Side-chain replacements in a nanobody against a (p)ppGpp synthase/HD superfamily hydrolase

The target was a (p)ppGpp synthase/HD superfamily hydrolase from Hyphomicrobiales.

Target sequence, possibly a single domain: MTYEAQLKKAIDIATKAHEGQSSKTGGPFIDHVRRVAEHVTGEDETLVAWLHDVVEKGPGWTFERLREEGFSQRVIDAVDAMSKRDGEDYFDFVRRSIESPLARPVKRADLTDNLAQMRQMGGDGGKFAEGLRILGETYPA

Starting nanobody, numbered sequentially along the chain: DVQLQESGGGLVQAGGSLRLSCAASGSLDSMDMVGWWRQAPGKEREFVARIEDGTDIALADSVKGRFTISIDSAENTLALQMNRLKPEDTAVYYCFADDGLDYWGQGTQVTVSS

Structure prediction before any mutation:
């Protein structure tokens, strides 16, 4: 499957999975996903960005279902790294995500977007800012 | 999928008190933000009170000193204690929670008569 075919499929899956979902600023949740995808480079990073919340927040989606759709194990593992597990400490989750070289730039974009959204709501966003600090300390530019 | 259900609304005379409660099907302590918004007839929905990350409380200026927001972790409920109510507090009050997705309750009517 070509990258263009994979990208179209990833967008279609994310659009359907997040249908009817809203982000904290009240807009469609898919707009968060699109912004994350727009802030990464590389083909696999873009696929991971479009899919990064599908398993965690999309009804009926699993990592095996993504494999059945034809995504590589490399992409699926990075989506897994981006997917918070039940009962997982938030900062343990951040550390697990950024250990994946493929997920790391996606996680940076995701944290950045969530921080901006929280601040639009008048919140501090300290949890997301701390996530970005951990990432920058662990993987300095 | 988180379900939110408000209760405790009703009719009260000005100067009175009401306590709103919101039951949640998911852990409120794990949310990025929880709170209360309200909408009066003909107006946009407006912010009332929130808790960020379980600890950082903010209230709208119009309700500071009169309203208190809290989470009961044991009951997994979000509460809004409303004291010294004024007719301008009349609105539908909505429970709100967010874990990256926003979740809204159906709302509970509060009517404050003069």
């Amino acid at each position: 499957m070509t990258y263009e075919a994979q990208l179209k499929k990833a967008i279609d899956i994310a659009t359907k999975a997040h249908e009817g979902q809203s982000s904290k600023t009240g807009g469609p949740f898919i707009d968060h996903v699109r912004r994350v995808a727009e802030h990464v480079t590389g083909e696999d990073e873009t696929l991971v960005a479009w899919l990064h919340d599908v398993v965690e927040k999309g009804p009926g989606w699993t990592f095996e279902r993504l494999r059945e759709e034809g995504f590589s194990q490399r992409v699926i593992d990075a989506v897994d790294a981006m997917s918070k597990r039940d009962g997982e400490d938030y900062f343990d989750f951040v550390r697990r995500s950024i250990e994946s070289p493929l997920a790391r730039p996606v996680k940076r974009a995701d944290l950045t977007d969530n921080l901006a959204q929280m601040r639009q709501m008048g919140g501090d966003g300290g949890k997301f800012a701390e996530g970005l600090r951990i990432l920058g300390e662990t993987y300095p530019a | 999928d988180v379900q939110l259900q408000e209760s405790g609304g009703g009719l009260v005379q000005a100067g009175g008190s009401l306590r709103l409660s919101c039951a949640a099907s998911g852990s409120l302590d794990s949310m990025d933000m929880v709170g209360w918004w309200r909408q009066a007839p003909g107006k946009e929905r407006e912010f009332v009170a929130r808790i960020e990350d379980g600890t950082d409380i903010a209230l709208a200026d119009s309700v500071k000193g009169r309203f208190t927001i809290s989470i009961d972790s044991a009951e997994n409920t979000l509460a809004l204690q409303m004291n010294r109510l004024k007719p301008e507090d009349t609105a539908v009050y909505y429970c709100f929670a967010d874990d990256g997705l926003d979740y809204w309750g159906q709302g509970t009517q509060v009517t404050v008569s003069s």

None of these binders was made or assayed, so all structures and binding effects are predictions.

1. D98V, in the binder's CDR3, made the modelled interaction much weaker than that of the starting design, which remained the baseline. Asp98 had rested against target Lys24 and formed a salt bridge with it, whereas the valine variant could not be placed reliably. Removing that charge pair with nothing to compensate was probably costly.

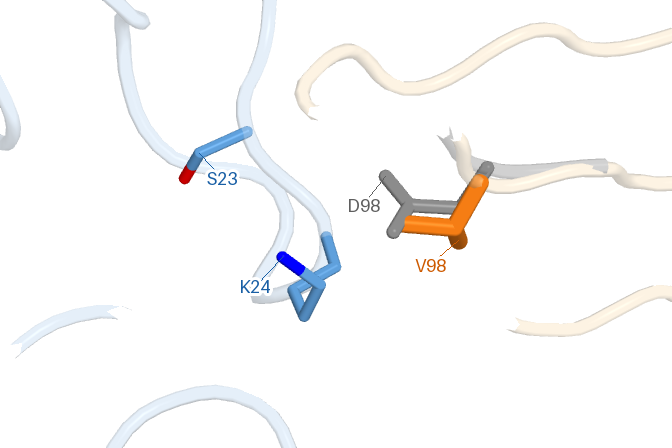
D98V is laid onto the earlier design's pose near target Ser23 and Lys24, with the old side chain gray, the new one orange and target residues blue. Throughout, dashed lines are the polar contacts of just the one model drawn; some don't hold up in repeat predictions, and the text doesn't count them.

2. D102L, also in CDR3, strengthened the modelled interaction and entered the baseline. Leucine kept the backbone-to-backbone hydrogen bond and packing with target Ser22 but lost the packing against target Ser23. These contacts did not explain the gain.

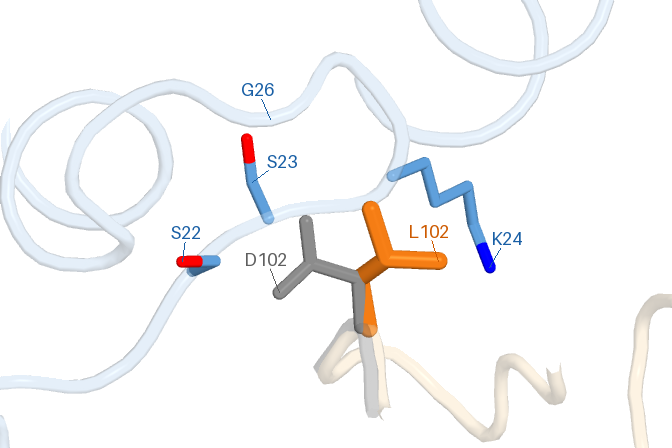
D102L is shown with target Ser22, Ser23, Lys24 and Gly26.

3. With D53W in CDR2, the modelled interaction grew stronger, and the replacement was kept. Like the aspartate, binder Trp53 lay against target Lys127, but it also reached target Tyr90. The broad indole ring plausibly supplied useful extra packing.

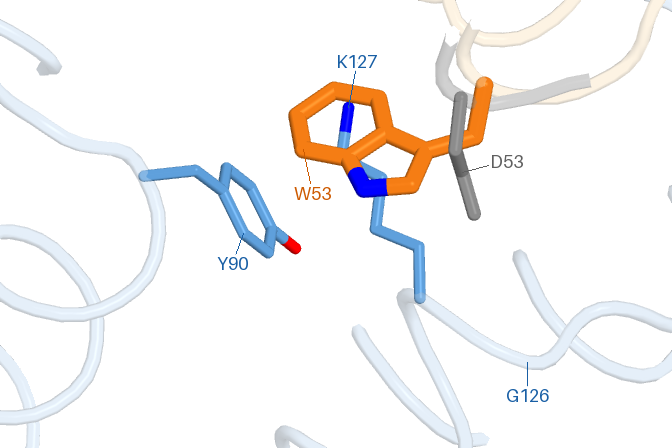
D53W appears beside target Tyr90, Gly126 and Lys127.

4. L101F in CDR3 greatly weakened the modelled interaction and was dropped. Binder Leu101 had nestled among target Gln21, Phe29 and Lys57, but the variant had no dependable binding geometry. The larger, rigid ring may have been hard to accommodate with the rest of the binder unchanged.

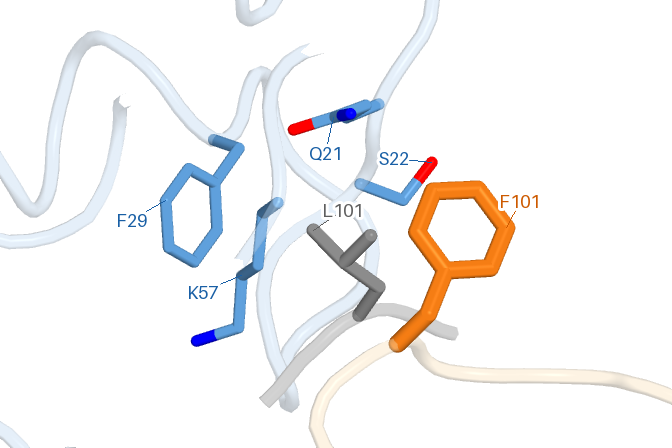
L101F is drawn among target Gln21, Ser22, Phe29 and Lys57.

5. L102S left the modelled interaction much weaker, so leucine stayed. Serine preserved the backbone bond to target Ser22 and added hydrogen bonds to the target backbone at Ser23 and Lys24. However, the binder shifted: its Asp32 lost the salt bridge to target Lys24 and packing with target Phe128, and its Arg50 traded a hydrogen bond to target Gly122 for a salt bridge to target Asp124. The losses apparently outweighed the gains.

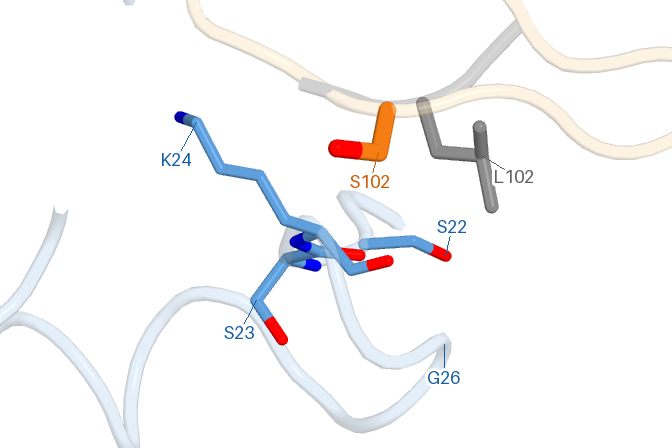
L102S is shown with target Ser22, Ser23, Lys24 and Gly26.

6. G100D in CDR3 weakened the modelled interaction and was not kept. Glycine had only grazed the target, while aspartate formed salt bridges with target Lys24 and Lys57. It also approached the target's own Asp53 and Glu56, and repulsion from these acids may have exceeded the benefit.

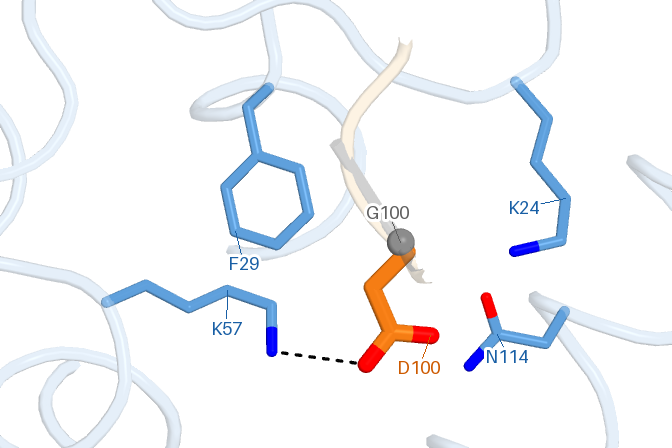
G100D appears with target Lys24, Phe29, Lys57 and Asn114.

7. After D32M in CDR1, the modelled interaction was far weaker, and the baseline stood. Binder Asp32 had formed salt bridges with target Lys24 and Lys127 and touched target Phe128. The variant could not be positioned with confidence, suggesting that methionine alone did not make up for the lost charge pairs.

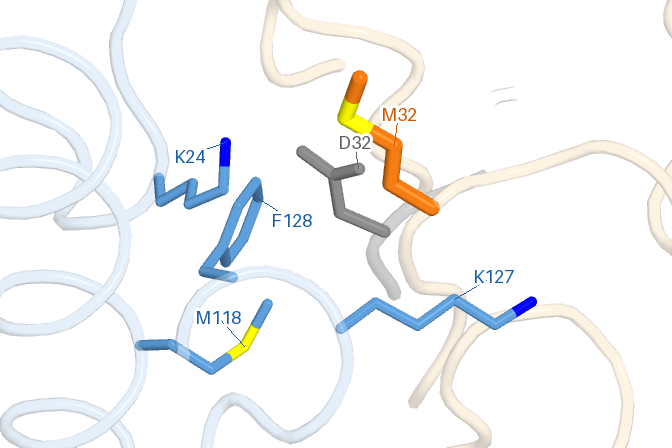
D32M is drawn with target Lys24, Met118, Lys127 and Phe128.

8. R50H/E52Y/W53E/L101F made the modelled interaction much weaker and was discarded. In the baseline, binder Arg50 had hydrogen-bonded to the target backbone at Gly122, and binder Glu52 had done so at Asp124 and Gly125. Both changed along with the packing residues Trp53 and Leu101 of the binder. No reliable complex emerged, and no single replacement could be blamed.

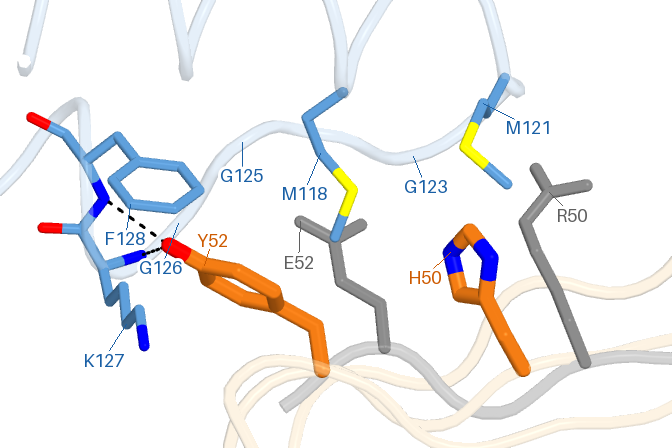
E52Y and R50H are shown near target Met118, Met121, Gly123, Gly125 and Lys127.

9. L102F sharply weakened the modelled interaction and was set aside. Phenylalanine lay against target Ser23, Lys24 and Phe29 but lacked leucine's backbone bond to target Ser22. The binder moved, and its Asp32 again lost the salt bridge to target Lys24 and packing with target Phe128. The ring seemingly fitted only at the expense of existing contacts.

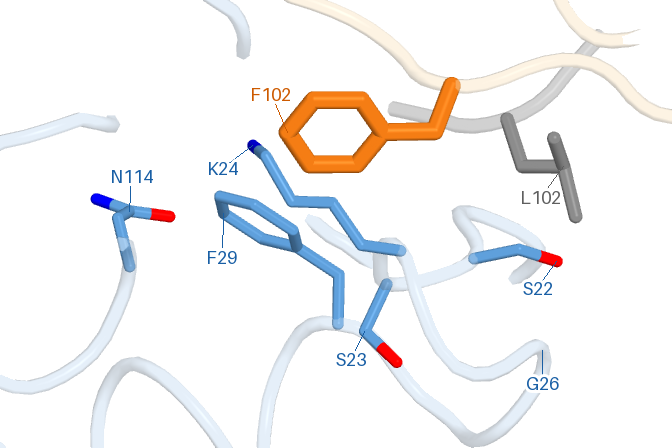
L102F appears beside target Ser22, Ser23, Lys24 and Phe29.

10. R50W in CDR2 left the modelled interaction essentially unchanged, and the baseline kept arginine. Tryptophan gave up the hydrogen bond to target Gly122 but still leaned on that residue and added packing with target Met121. Binder Trp53 meanwhile switched from target Tyr90 to Phe91. Nonpolar contact may have roughly repaid the lost bond.

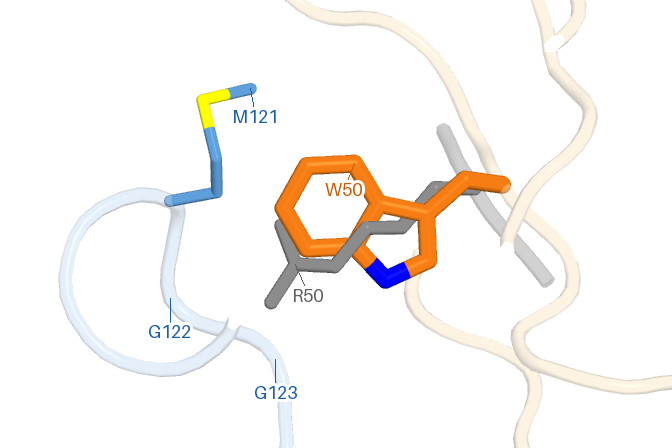
R50W is drawn with target Met121, Gly122 and Gly123.

11. S30A/D32N/D98V/L101D gave a much weaker modelled interaction and was rejected. Binder Ser30 had merely brushed target Lys127, but the other replacements removed the acids paired with target Lys24 and put a charge where leucine had met target Phe29. Any of these could have contributed, and the variant's placement was too uncertain to say more.

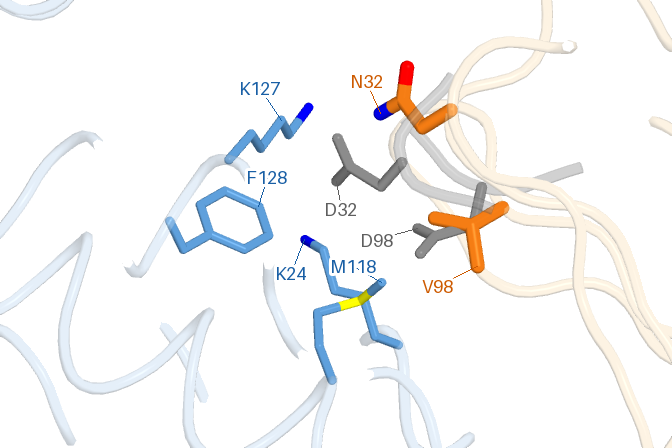
D32N and D98V are shown with target Lys24, Met118, Lys127 and Phe128.

12. With E52R in CDR2, the modelled interaction became far weaker, so glutamate remained. Binder Glu52 had fitted against target Met118, Gly123 and Asp124 while hydrogen-bonding to the target backbone at Asp124 and Gly125. Arginine is longer and donates hydrogen bonds rather than accepting them, which may be why no convincing complex was found.

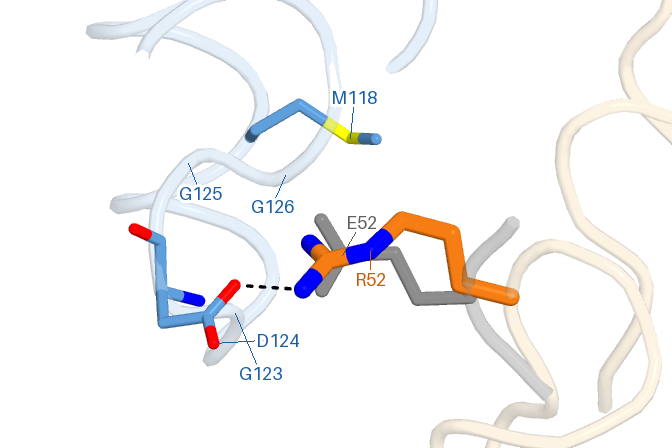
E52R appears near target Met118, Gly123, Asp124 and Gly125.

13. D29L/A58G/D98I/G100D weakened the modelled interaction greatly and was not carried forward. Binder positions 29 and 58 made no lasting target contact before or after. Ile98 packed against target Lys24, Met118 and Met121, while binder Asp100 paired with target Lys24 and Lys57 but sat near target Glu56. Binder positions 32 and 98 both lost their salt bridges to target Lys24, and the individual effects could not be separated.

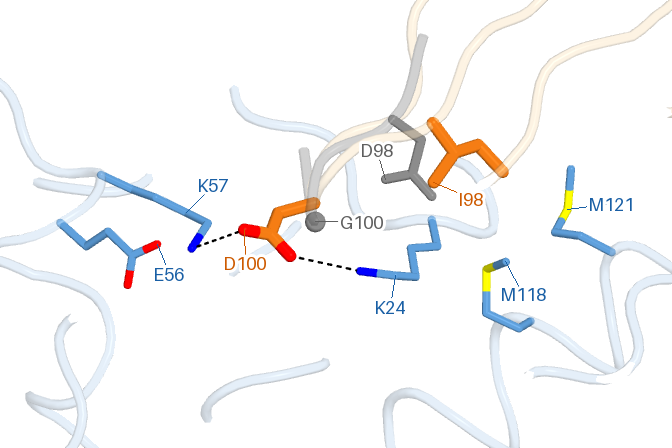
G100D and D98I are drawn with target Lys24, Glu56, Lys57, Met118 and Met121.

14. D32L/D98I/L101F/L102S strengthened the modelled interaction and became the baseline. Salt bridges gave way to packing, with binder Leu32 against target Met118 and Phe128, and binder Ile98 against target Lys24 and Met121. Binder Phe101 kept leucine's partners and added target Ser22, and binder Ser102 hydrogen-bonded to the target backbone at Ser22, Ser23 and Gly26. Elsewhere, the binder's Met33 and Trp37 gained contact with target Met121, while its Trp53 left target Tyr90. L101F and L102S had each been harmful alone, so the replacements evidently depended on one another. Perhaps the new CDR3 contacts became affordable once positions 32 and 98 no longer relied on salt bridges.

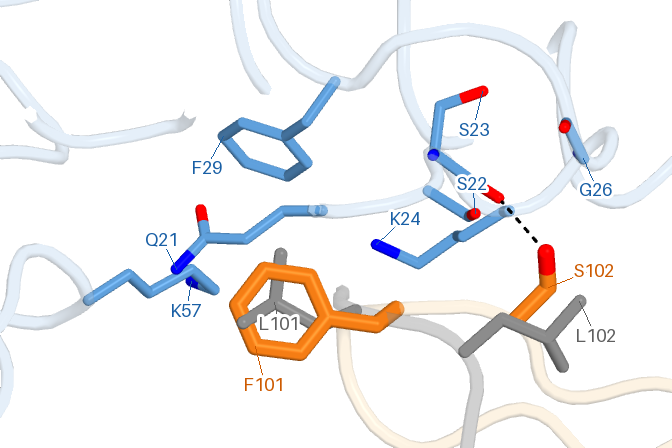
L101F and L102S are shown with target Gln21, Ser22, Ser23, Gly26, Phe29 and Lys57.

15. L32Y/M33S/F101Y/S102N made the modelled interaction much weaker, leaving the baseline intact. The set shortened binder Met33, which had touched target Met118, Met121 and Gly123, and enlarged the side chains facing target Phe128, Phe29 and the Ser22 loop. Lost packing and crowding were both plausible, but without a trustworthy structure the cause stayed unresolved.

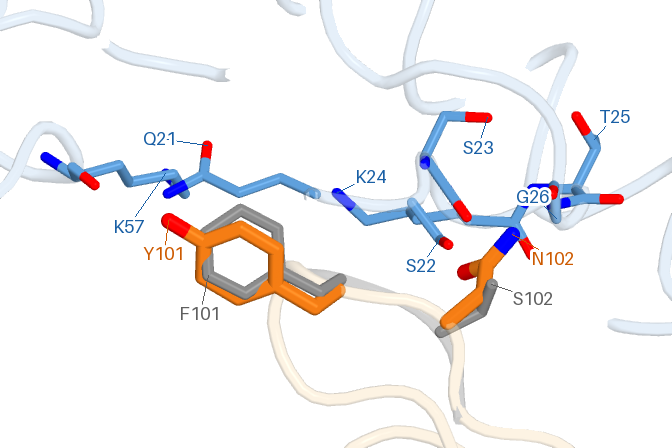
S102N and F101Y are laid onto the earlier design's pose near target Gln21 through Gly26 and Lys57.

16. After M33L in CDR1, the modelled interaction was far weaker, and methionine was retained. Leucine still met target Met118 but no longer reached target Met121 or Gly123. Although both side chains are hydrophobic, methionine's longer, unbranched shape probably followed this surface better.

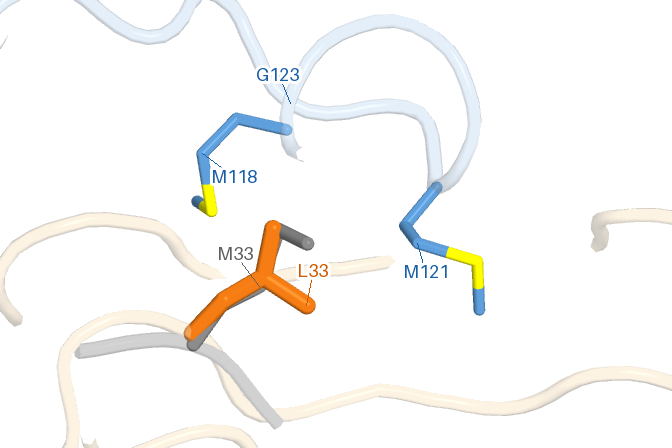
M33L appears with target Met118, Met121 and Gly123.

17. W53D, which restored the starting residue, made the modelled interaction stronger and was kept. In this baseline binder Trp53 no longer held a steady target contact, and aspartate made none either. Binder Leu32 and Thr55 lost their packing with target Met118 and Asp124, respectively, so the contacts did not account for the gain. A position left facing solvent may simply have suited a small charged residue.

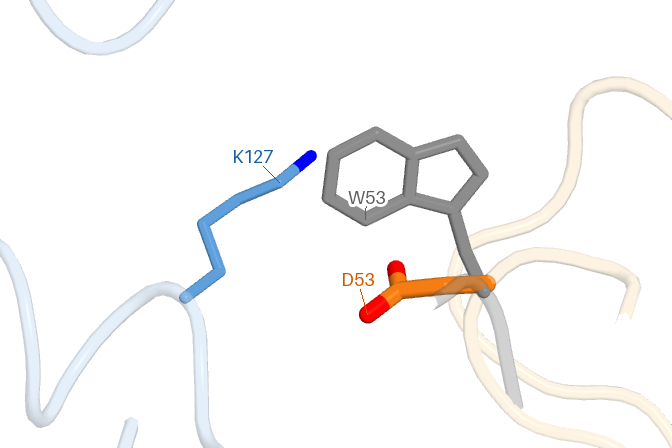
W53D is drawn with target Lys127.

The best design came from trial 17 and differed from the start by D32L/D98I/L101F/D102S. Its modelled interaction was much stronger than the starting design's, and its interface was predicted with confidence.

Final sequence: DVQLQESGGGLVQAGGSLRLSCAASGSLDSMLMVGWWRQAPGKEREFVARIEDGTDIALADSVKGRFTISIDSAENTLALQMNRLKPEDTAVYYCFAIDGFSYWGQGTQVTVSS

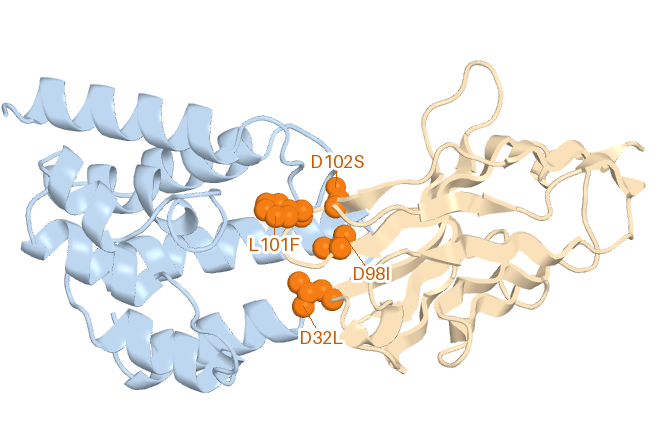
The final complex is shown with the target pale blue, the binder pale orange and the side chains that differ from the start as orange spheres.

The predictions favored a hydrophobic binder surface over target Met118, Met121 and Phe128. The binder's Leu32, Met33 and Ile98 supplied it, with its Trp37, Phe96 and Trp104 also touching target Met121. They further favored small or flexible polar groups that bonded to the target's loop backbones: binder Glu52 at target Asp124 and Gly125, and binder Ser102 along target Ser22, Ser23 and Gly26. Next to that serine, the ring of binder Phe101 lay against target Gln21, Ser22, Phe29 and Lys57. Binder position 50 accepted arginine or tryptophan, and bulk at position 53 helped only while it reached the target.

The predictions disfavored leucine at binder position 33, arginine at 52, aspartate at 100 and phenylalanine at 102. Above all, they favored changing positions 32, 98, 101 and 102 as a set, since removing the acid at 32 or 98 alone, or introducing Phe101 or Ser102 alone, greatly weakened the modelled interaction.